Mutating a minibinder against an acyl-CoA thioesterase

The target is an acyl-CoA thioesterase from Natrarchaeobius chitinivorans: MTSYNYETEIQTRYRDIDAMNHVNNAVYASYLEAARLEYFRDVVGERLERTDTVIVRLAIDYTAPIELDQDVLVALGVDNIGESSITMEYEIRADGDVAATARTVQAIRDDDDGTSTSVPEHWQEQIACHEIDYDSELE

The starting design is a 73-residue minibinder: PSPELMALREEYKAKMRAALGGKAEVDILVEPSEYYEKGGNYLIAVMTDAEDLPDDTKNLVFEFADRYRALAQ

Here is the predicted structure of the unmutated complex.
């Protein structure tokens, strides 16, 4: 089940554009990263870029090209929280139309011993609170 | 990327394929991250058609990230 309960605008840059005047496919993952960082800042109160996490799985389905002049928005949310991983789903929109859908699984590591560790409880609490607040506002 | 970084990426693609039973397709995305400030900040992500990612595979991703970031400095 897809739960896009957070949205953020992404600033495209001329350097993102390939010779065919489209956003390079590799750049889509960078847009997901930017949106994920904003989600954690706004929803979790966490600077994800300062944590020891990696993307252990990335899947992107490219539906339509993105052009420089288009307004890019990423809608996203958490689909599942595992013992040591978080699964997120994304929709990249260009001028309101779906340009891509994506899914990431990120894993968290204990800084001291280099092994996977549990998803922090306060992350789970903030994500859950956001989902409750969002569902209340849909009415 | 340097020849050493390209070789490291290929080494870990092979390790991950083996950990997934040898039939899965595996690629590793490495892109510089404009959203991090520390030197060697990279978006590192595994792309695969495997349905499950066992813990061994997760550990390989962390190992790759550690070594890639150290060499890319």
């Amino acid at each position: 089940m897809t739960s896009y309960n957070y949205e953020t605008e992404i600033q495209t840059r001329y350097r993102d554009i390939d010779a065919m005047n489209h956003v390079n496919n590799a750049v889509y993952a960078s847009y997901l990263e930017a949106a994920r960082l904003e989600y954690f800042r706004d929803v979790v109160g966490e600077r994800l870029e300062r944590t020891d996490t990696v993307i252990v799985r990335l899947a992107i389905d490219y539906t339509a090209p993105i052009e420089l002049d288009q307004d890019v928005l990423v809608a996203l949310g958490v689909d599942n929280i595992g013992e040591s991983s978080i699964t997120m789903e994304y929709e990249i929109r260009a001028d309101g139309d779906v340009a891509a859908t994506a899914r990431t699984v990120q894993a968290i590591r204990d800084d001291d011993d280099g092994t996977s560790t549990s998803v922090p409880e306060h992350w789970q609490e903030q994500i859950a609170c956001h989902e409750i607040d969002y569902d209340s506002e849909l009415e | 990327p340097s020849p050493e970084l390209m070789a490291l990426r290929e080494e870990y693609k092979a390790k991950m394929r083996a950990a997934l039973g040898g039939k899965a397709e595996v690629d590793i995305l490495v892109e510089p991250s404009e959203y991090y400030e520390k030197g060697g900040n990279y978006l590192i992500a595994v792309m695969t058609d495997a349905e499950d990612l066992p813990d061994d595979t997760k550990n390989l991703v962390f190992e790759f990230a550690d070594r890639y970031r150290a060499l890319a400095q």

The site centres on a target strand running from Thr53 to Leu58, flanked by a helix carrying Ala29, Glu33 and Leu37 and by a patch around Ala107 and Arg109. The binder lays its second strand, including Ile44 and Val46, alongside the target strand. One binder loop reaches the target helix, while the binder's second helix covers target Val54 and Val56.

Every structure and outcome here comes from computational prediction, with nothing measured. Each step mutates the working design, the best binder so far, and is compared with it.

We begin with Val46→Ile, and the modelled interface deteriorates. Valine in this strand position makes backbone hydrogen bonds to target Ile55 and Leu58. Isoleucine packs against target Val56 but keeps only the bond to Leu58. Its extra carbon may disturb the close pairing of the strands, so valine stays.

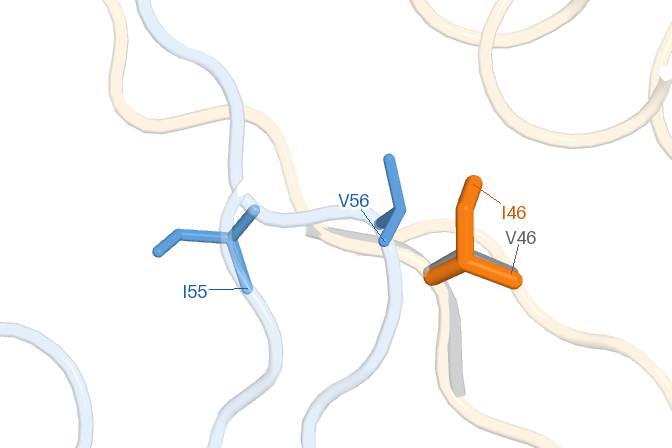
Val46→Ile beside target Ile55 and Val56, with the old side chain in gray, the new one in orange and target residues in blue. In every panel, a dashed line is a polar contact in that particular model; the description keeps to bonds found in a majority of the models.

Leu53→Glu leaves predicted binding about the same. This loop leucine rests on target Val56 and Arg57. Glutamate keeps both contacts, reaches target Val105 and forms a salt bridge with Arg57, while binder Glu51 loses a backbone hydrogen bond to that arginine. The charge pair may only just repay the cost of taking glutamate out of water. The mutation is not kept.

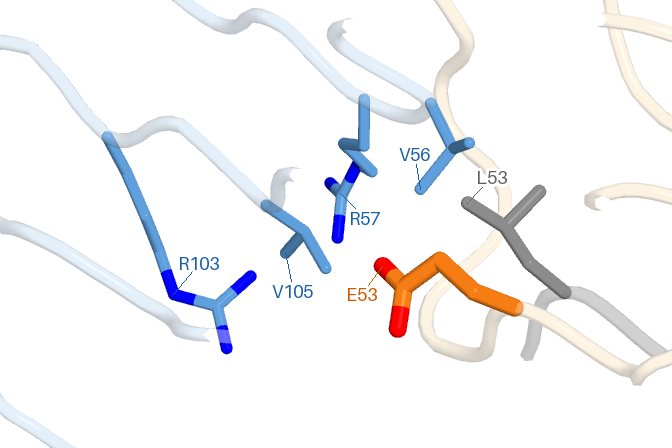
Leu53→Glu with target Val56, Arg57, Arg103 and Val105.

With Tyr36→Asn and Leu43→Tyr together, the design is expected to be a much weaker binder. Loop residue Tyr36 lies against target Leu37 and Glu49, whereas the smaller asparagine only grazes target Glu33 and Glu49. In the strand, tyrosine keeps leucine's contacts with target Ala29 and Glu33 and adds Ile55. Lost aromatic packing, crowding at position 43, or both could be responsible, and the pair is dropped.

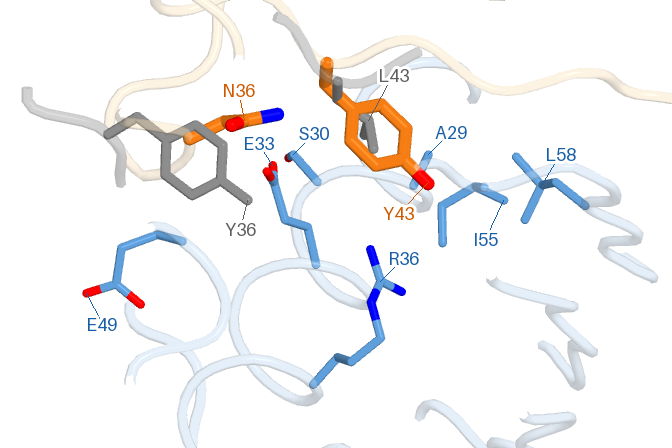
Tyr36→Asn and Leu43→Tyr near target Ala29, Glu33, Glu49 and Ile55.

Next comes Leu53→Ile, and the modelled interface improves. Isoleucine touches the same target residues as leucine, Val56 and Arg57, so its branching closer to the backbone may simply fit better. Elsewhere, binder Tyr35 gains contact with target Glu33 and binder Lys38 with target Arg50 and Thr51, although Glu51 again gives up its hydrogen bond. Ile53 joins the working design.

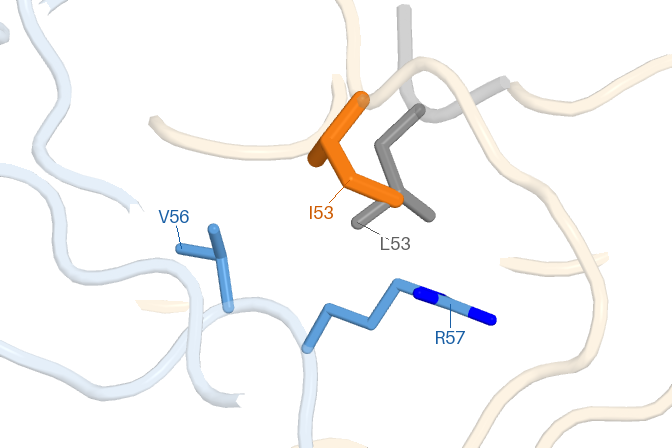
Leu53→Ile against target Val56 and Arg57.

Pairing Lys23→Asp with Lys38→Asn makes little difference to the prediction. Loop position 23 has no lasting contact with the target in either form. Lys38, also in a loop, lies along target Arg50, Thr51 and Asp52 and forms a salt bridge with Asp111, all of which asparagine loses. Binder Ile44 also loses its backbone bond to target Ile55. The contacts do not explain why so little changes, and both lysines remain.

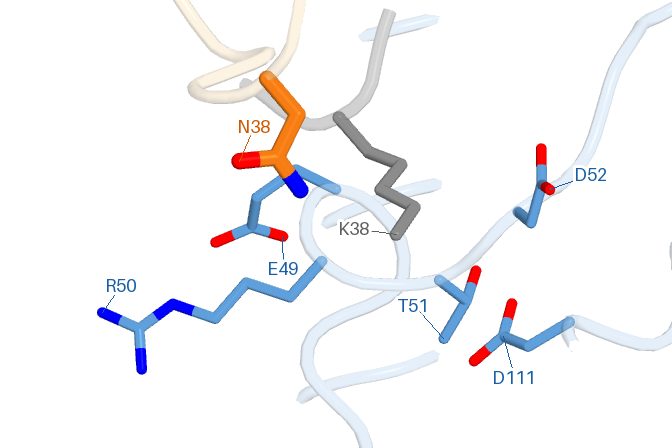
Lys38→Asn near target Arg50, Thr51, Asp52 and Asp111.

Ala65→Leu makes the design far less likely to bind, by the model. Alanine, in the second helix, just brushes target Val54, and leucine packs against it. However, binder Ile44 and Val46 both lose their backbone hydrogen bonds to target Ile55. The larger side chain probably acts as a wedge that prises the strands apart, so alanine stays.

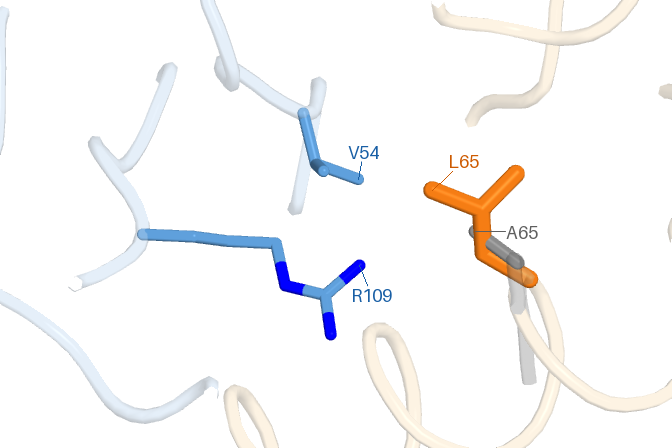
Ala65→Leu with target Val54 and Arg109.

After Asn59→Ser, the modelled interface is about as good as before. Asparagine reaches from the second helix to hydrogen-bond with the backbone of target Ser116, while the shorter serine finds no regular partner. That bond seems to be worth little, perhaps because water can replace it. Asn59 is retained.

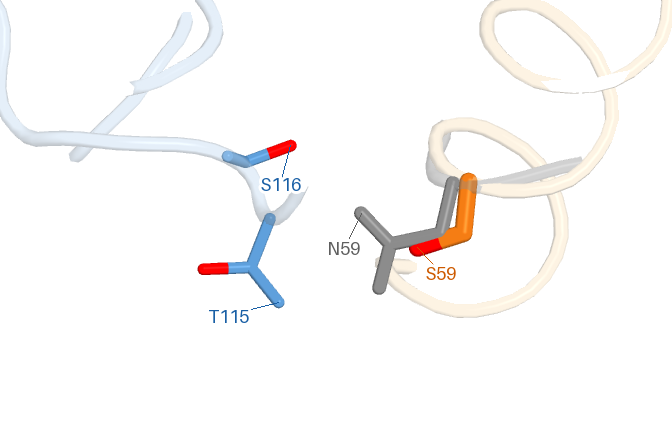
Asn59→Ser beside target Thr115 and Ser116.

Leu43→Val is expected to give a weaker binder. Leucine extends from the binder strand to both Ala29 and Glu33 on the target helix. Valine reaches only Glu33, and binder Tyr35 loses its own contact with that residue. Valine generally suits strands, but here it appears too short to fill the space, and it is discarded.

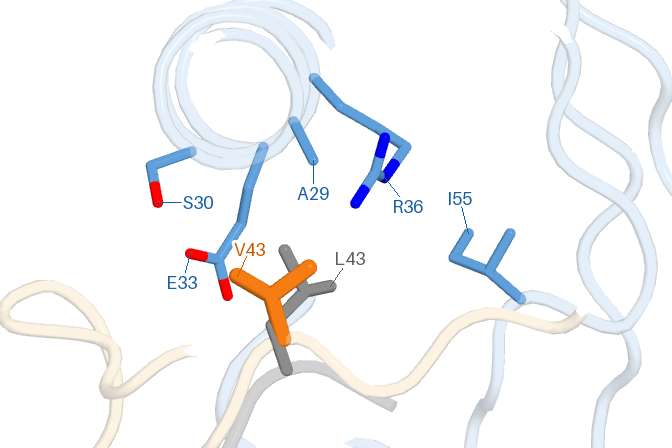
Leu43→Val facing target Ala29 and Glu33.

Glu34→Arg with Tyr35→Arg leaves the design about as likely to bind, by the model. Glu34 forms salt bridges with target Arg13 and Arg15. Arginine gives these up and sits near the like charge of Arg13, but it packs on target Tyr31 and Ala34 and hydrogen-bonds to the backbone of target Gln11. At position 35, contacts with target Glu33, Ala34 and Leu37 shrink to Leu37 alone. The gains may offset the losses, and neither mutation is carried forward.

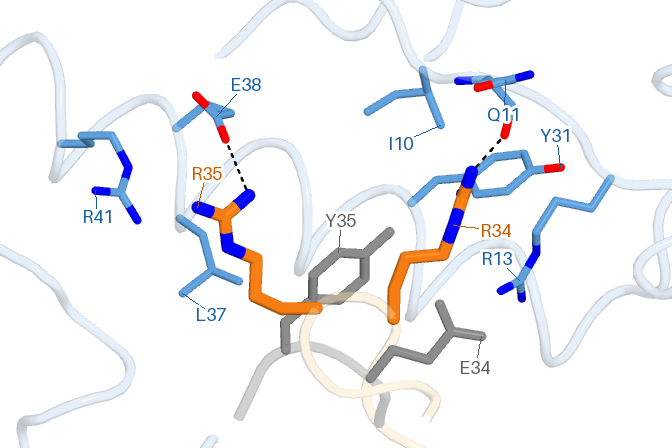
Glu34→Arg and Tyr35→Arg among target Gln11, Arg13, Tyr31 and Leu37.

When Glu34→Arg is combined with Ile53→Met, the modelled interface deteriorates. Arg34 again forfeits both salt bridges, and this time it lies against target Arg13 without the other contacts it found before. Methionine keeps isoleucine's contact with target Val56 but loses Arg57. Charge repulsion and poorer packing are both plausible causes, and the working design stays as it is.

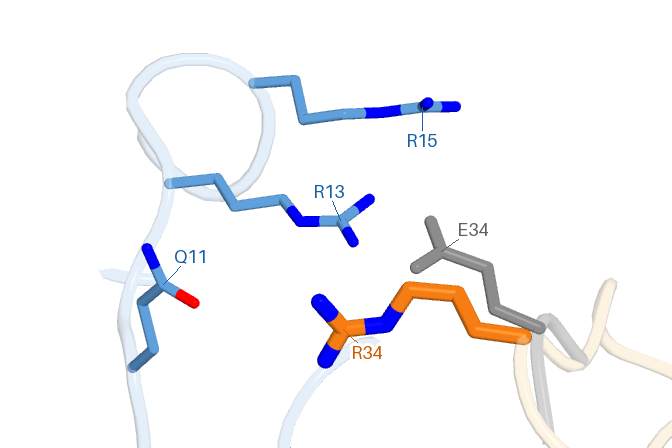
Glu34→Arg near target Gln11, Arg13 and Arg15.

Glu31→Leu and Glu51→Trp together hardly shift predicted binding. In the binder's first strand, leucine settles against target Ala26, which glutamate only skims. Loop residue Glu51 is by now only lightly in touch with target Arg57, and tryptophan makes no consistent contact. A large hydrophobic group presumably offers little without a surface to cover. Both glutamates stay.

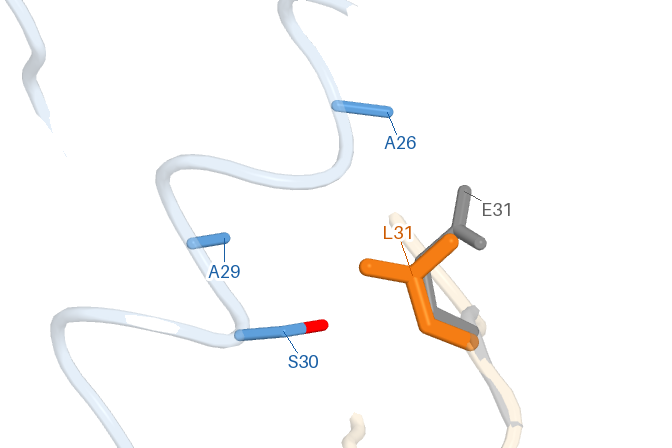
Glu31→Leu with target Ala26, Ala29 and Ser30.

For Glu37→Asp, the prediction is essentially unchanged. Both loop side chains make only glancing contact with target Glu49. Shortening an acid at the rim keeps its charge and removes little packing, which probably explains the result. Glu37 remains.

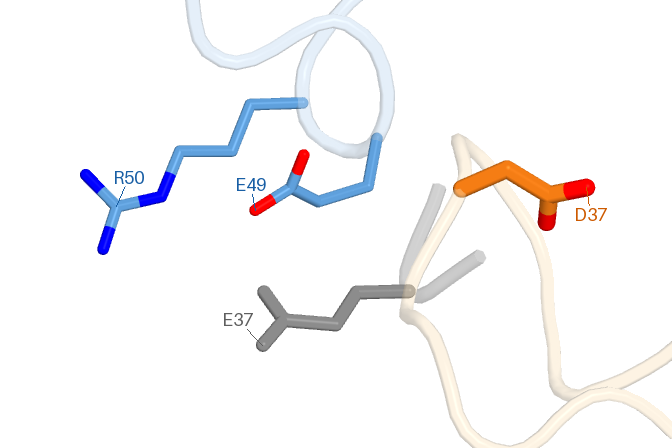
Glu37→Asp near target Glu49 and Arg50.

Met16→Ile together with Lys38→Pro is expected to make a stronger binder. Position 16, in the first helix, has no persistent target contact before or after. Proline loses all of lysine's contacts, including the salt bridge to target Asp111, so new contacts do not explain the gain. Proline might stiffen the loop, or isoleucine might pack the binder's own fold better, but neither is tested alone. Both enter the working design.

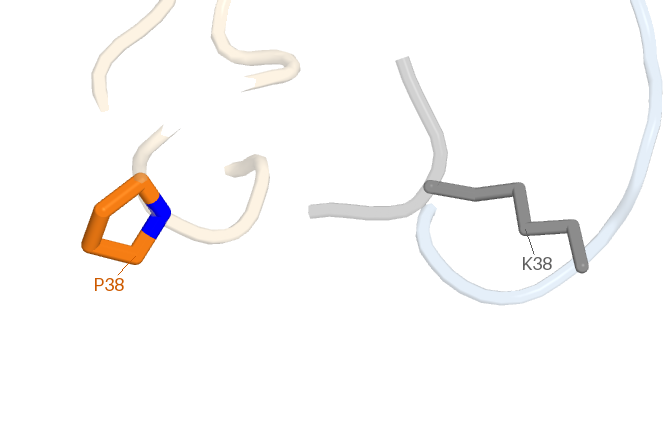
Lys38→Pro, with the old binder laid onto the new pose and no target residue close enough to draw.

With Asn59→Asp and Phe62→Tyr, the design is less likely to bind, by the model. Aspartate loses the hydrogen bond to target Ser116. Phe62 spreads from the second helix across target Asp52, Thr53, Val54, Ala107, Ile108 and Arg109. Tyrosine adds hydrogen bonds to the target backbone there but stops packing on Thr53 and Ile108. Since Ser59 lost the Ser116 bond harmlessly, suspicion falls on the tyrosine hydroxyl or aspartate's new charge. Both mutations are dropped.

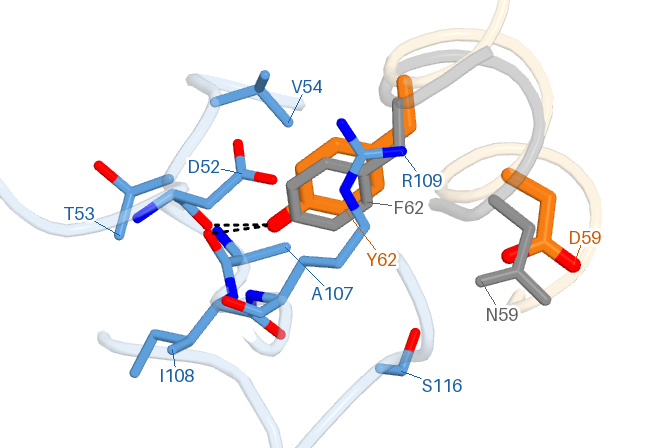
Asn59→Asp and Phe62→Tyr with target Thr53, Val54, Ile108, Arg109 and Ser116.

The modelled interface deteriorates with Ser33→Leu. This loop serine hydrogen-bonds to target Glu33, which leucine can only lean against. Nearby, binder Tyr35 loses its packing on target Glu33, Ala34 and Leu37. A small polar residue seems to satisfy the target's acid while leaving room for the tyrosine, so serine stays.

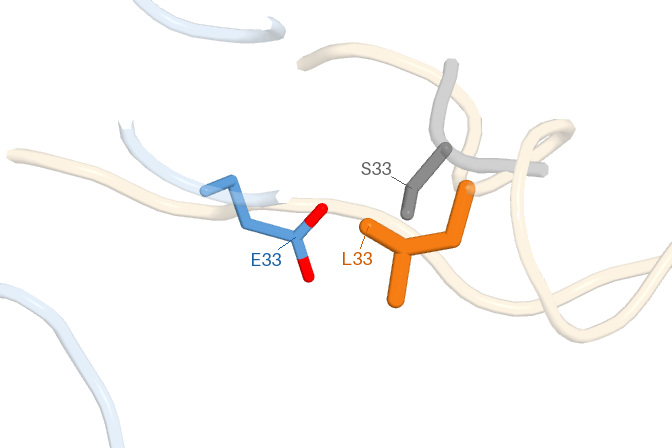
Ser33→Leu beside target Glu33.

Leu43→Tyr, now on its own, is expected to yield a weaker binder. As before, tyrosine touches target Ile55 as well as leucine's partners, Ala29 and Glu33, so lost contacts are not the explanation. With valine also falling short, the space seems to suit leucine's size and shape, and leucine is kept. The earlier, larger drop may have owed something to Tyr36→Asn too, though the working design has changed since.

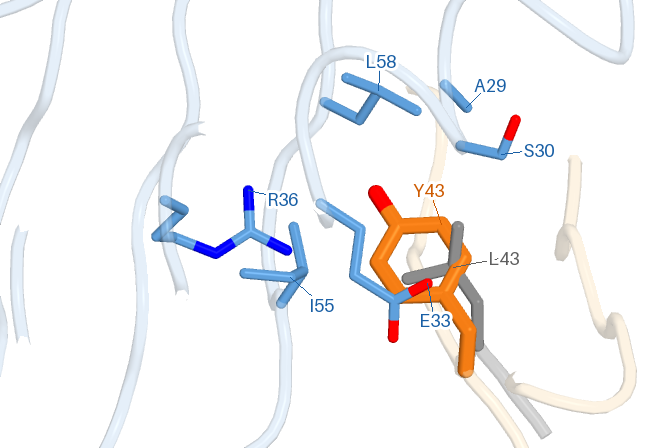
Leu43→Tyr among target Ala29, Glu33 and Ile55.

The best design overall carries Met16→Ile, Lys38→Pro and Leu53→Ile. Its interface is predicted with confidence, and it is expected to be a much stronger binder than the starting design.

Its sequence is: PSPELMALREEYKAKIRAALGGKAEVDILVEPSEYYEPGGNYLIAVMTDAEDIPDDTKNLVFEFADRYRALAQ

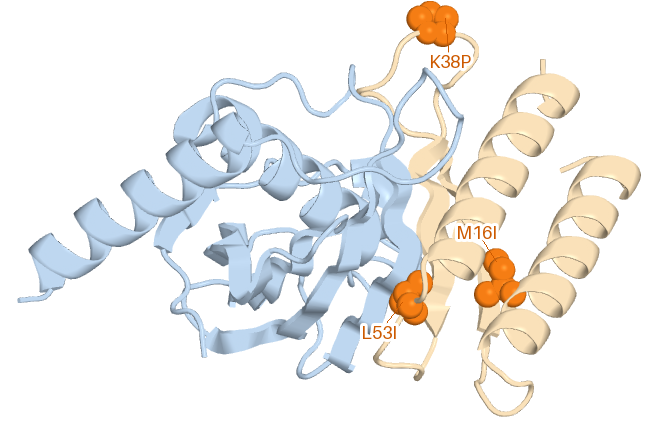
The final complex, with the target in pale blue, the binder in pale orange and side chains that differ from the start as orange spheres.

Against this target, the predictions favor a binder that pairs closely with the strand around target Ile55 and Leu58. Binder residues 44 to 48 carry that pairing, with valine preferred to isoleucine at 46 and a small alanine at 65 apparently leaving room for it. Around it, they favor well-fitted hydrophobic side chains: leucine at 43 against the target helix, isoleucine at 53 on target Val56 and Arg57, and, less certainly, phenylalanine at 62 over target Val54 and Ala107.

In the binder loop, the model prefers a small hydrogen-bonding residue at 33 facing target Glu33. The best design also keeps the salt bridges from binder Glu34 to target Arg13 and Arg15 and from binder Asp66 to target Arg109, though the first pair can be traded for other contacts and Asp66 is never varied. Rim positions such as 37 and 59 look tolerant, and Ile16 and Pro38 are favored as a pair. The main things to avoid are extra bulk at 33, 43, 46 and 65, a shorter side chain at 43, and new side-chain contacts bought at the expense of the backbone pairing.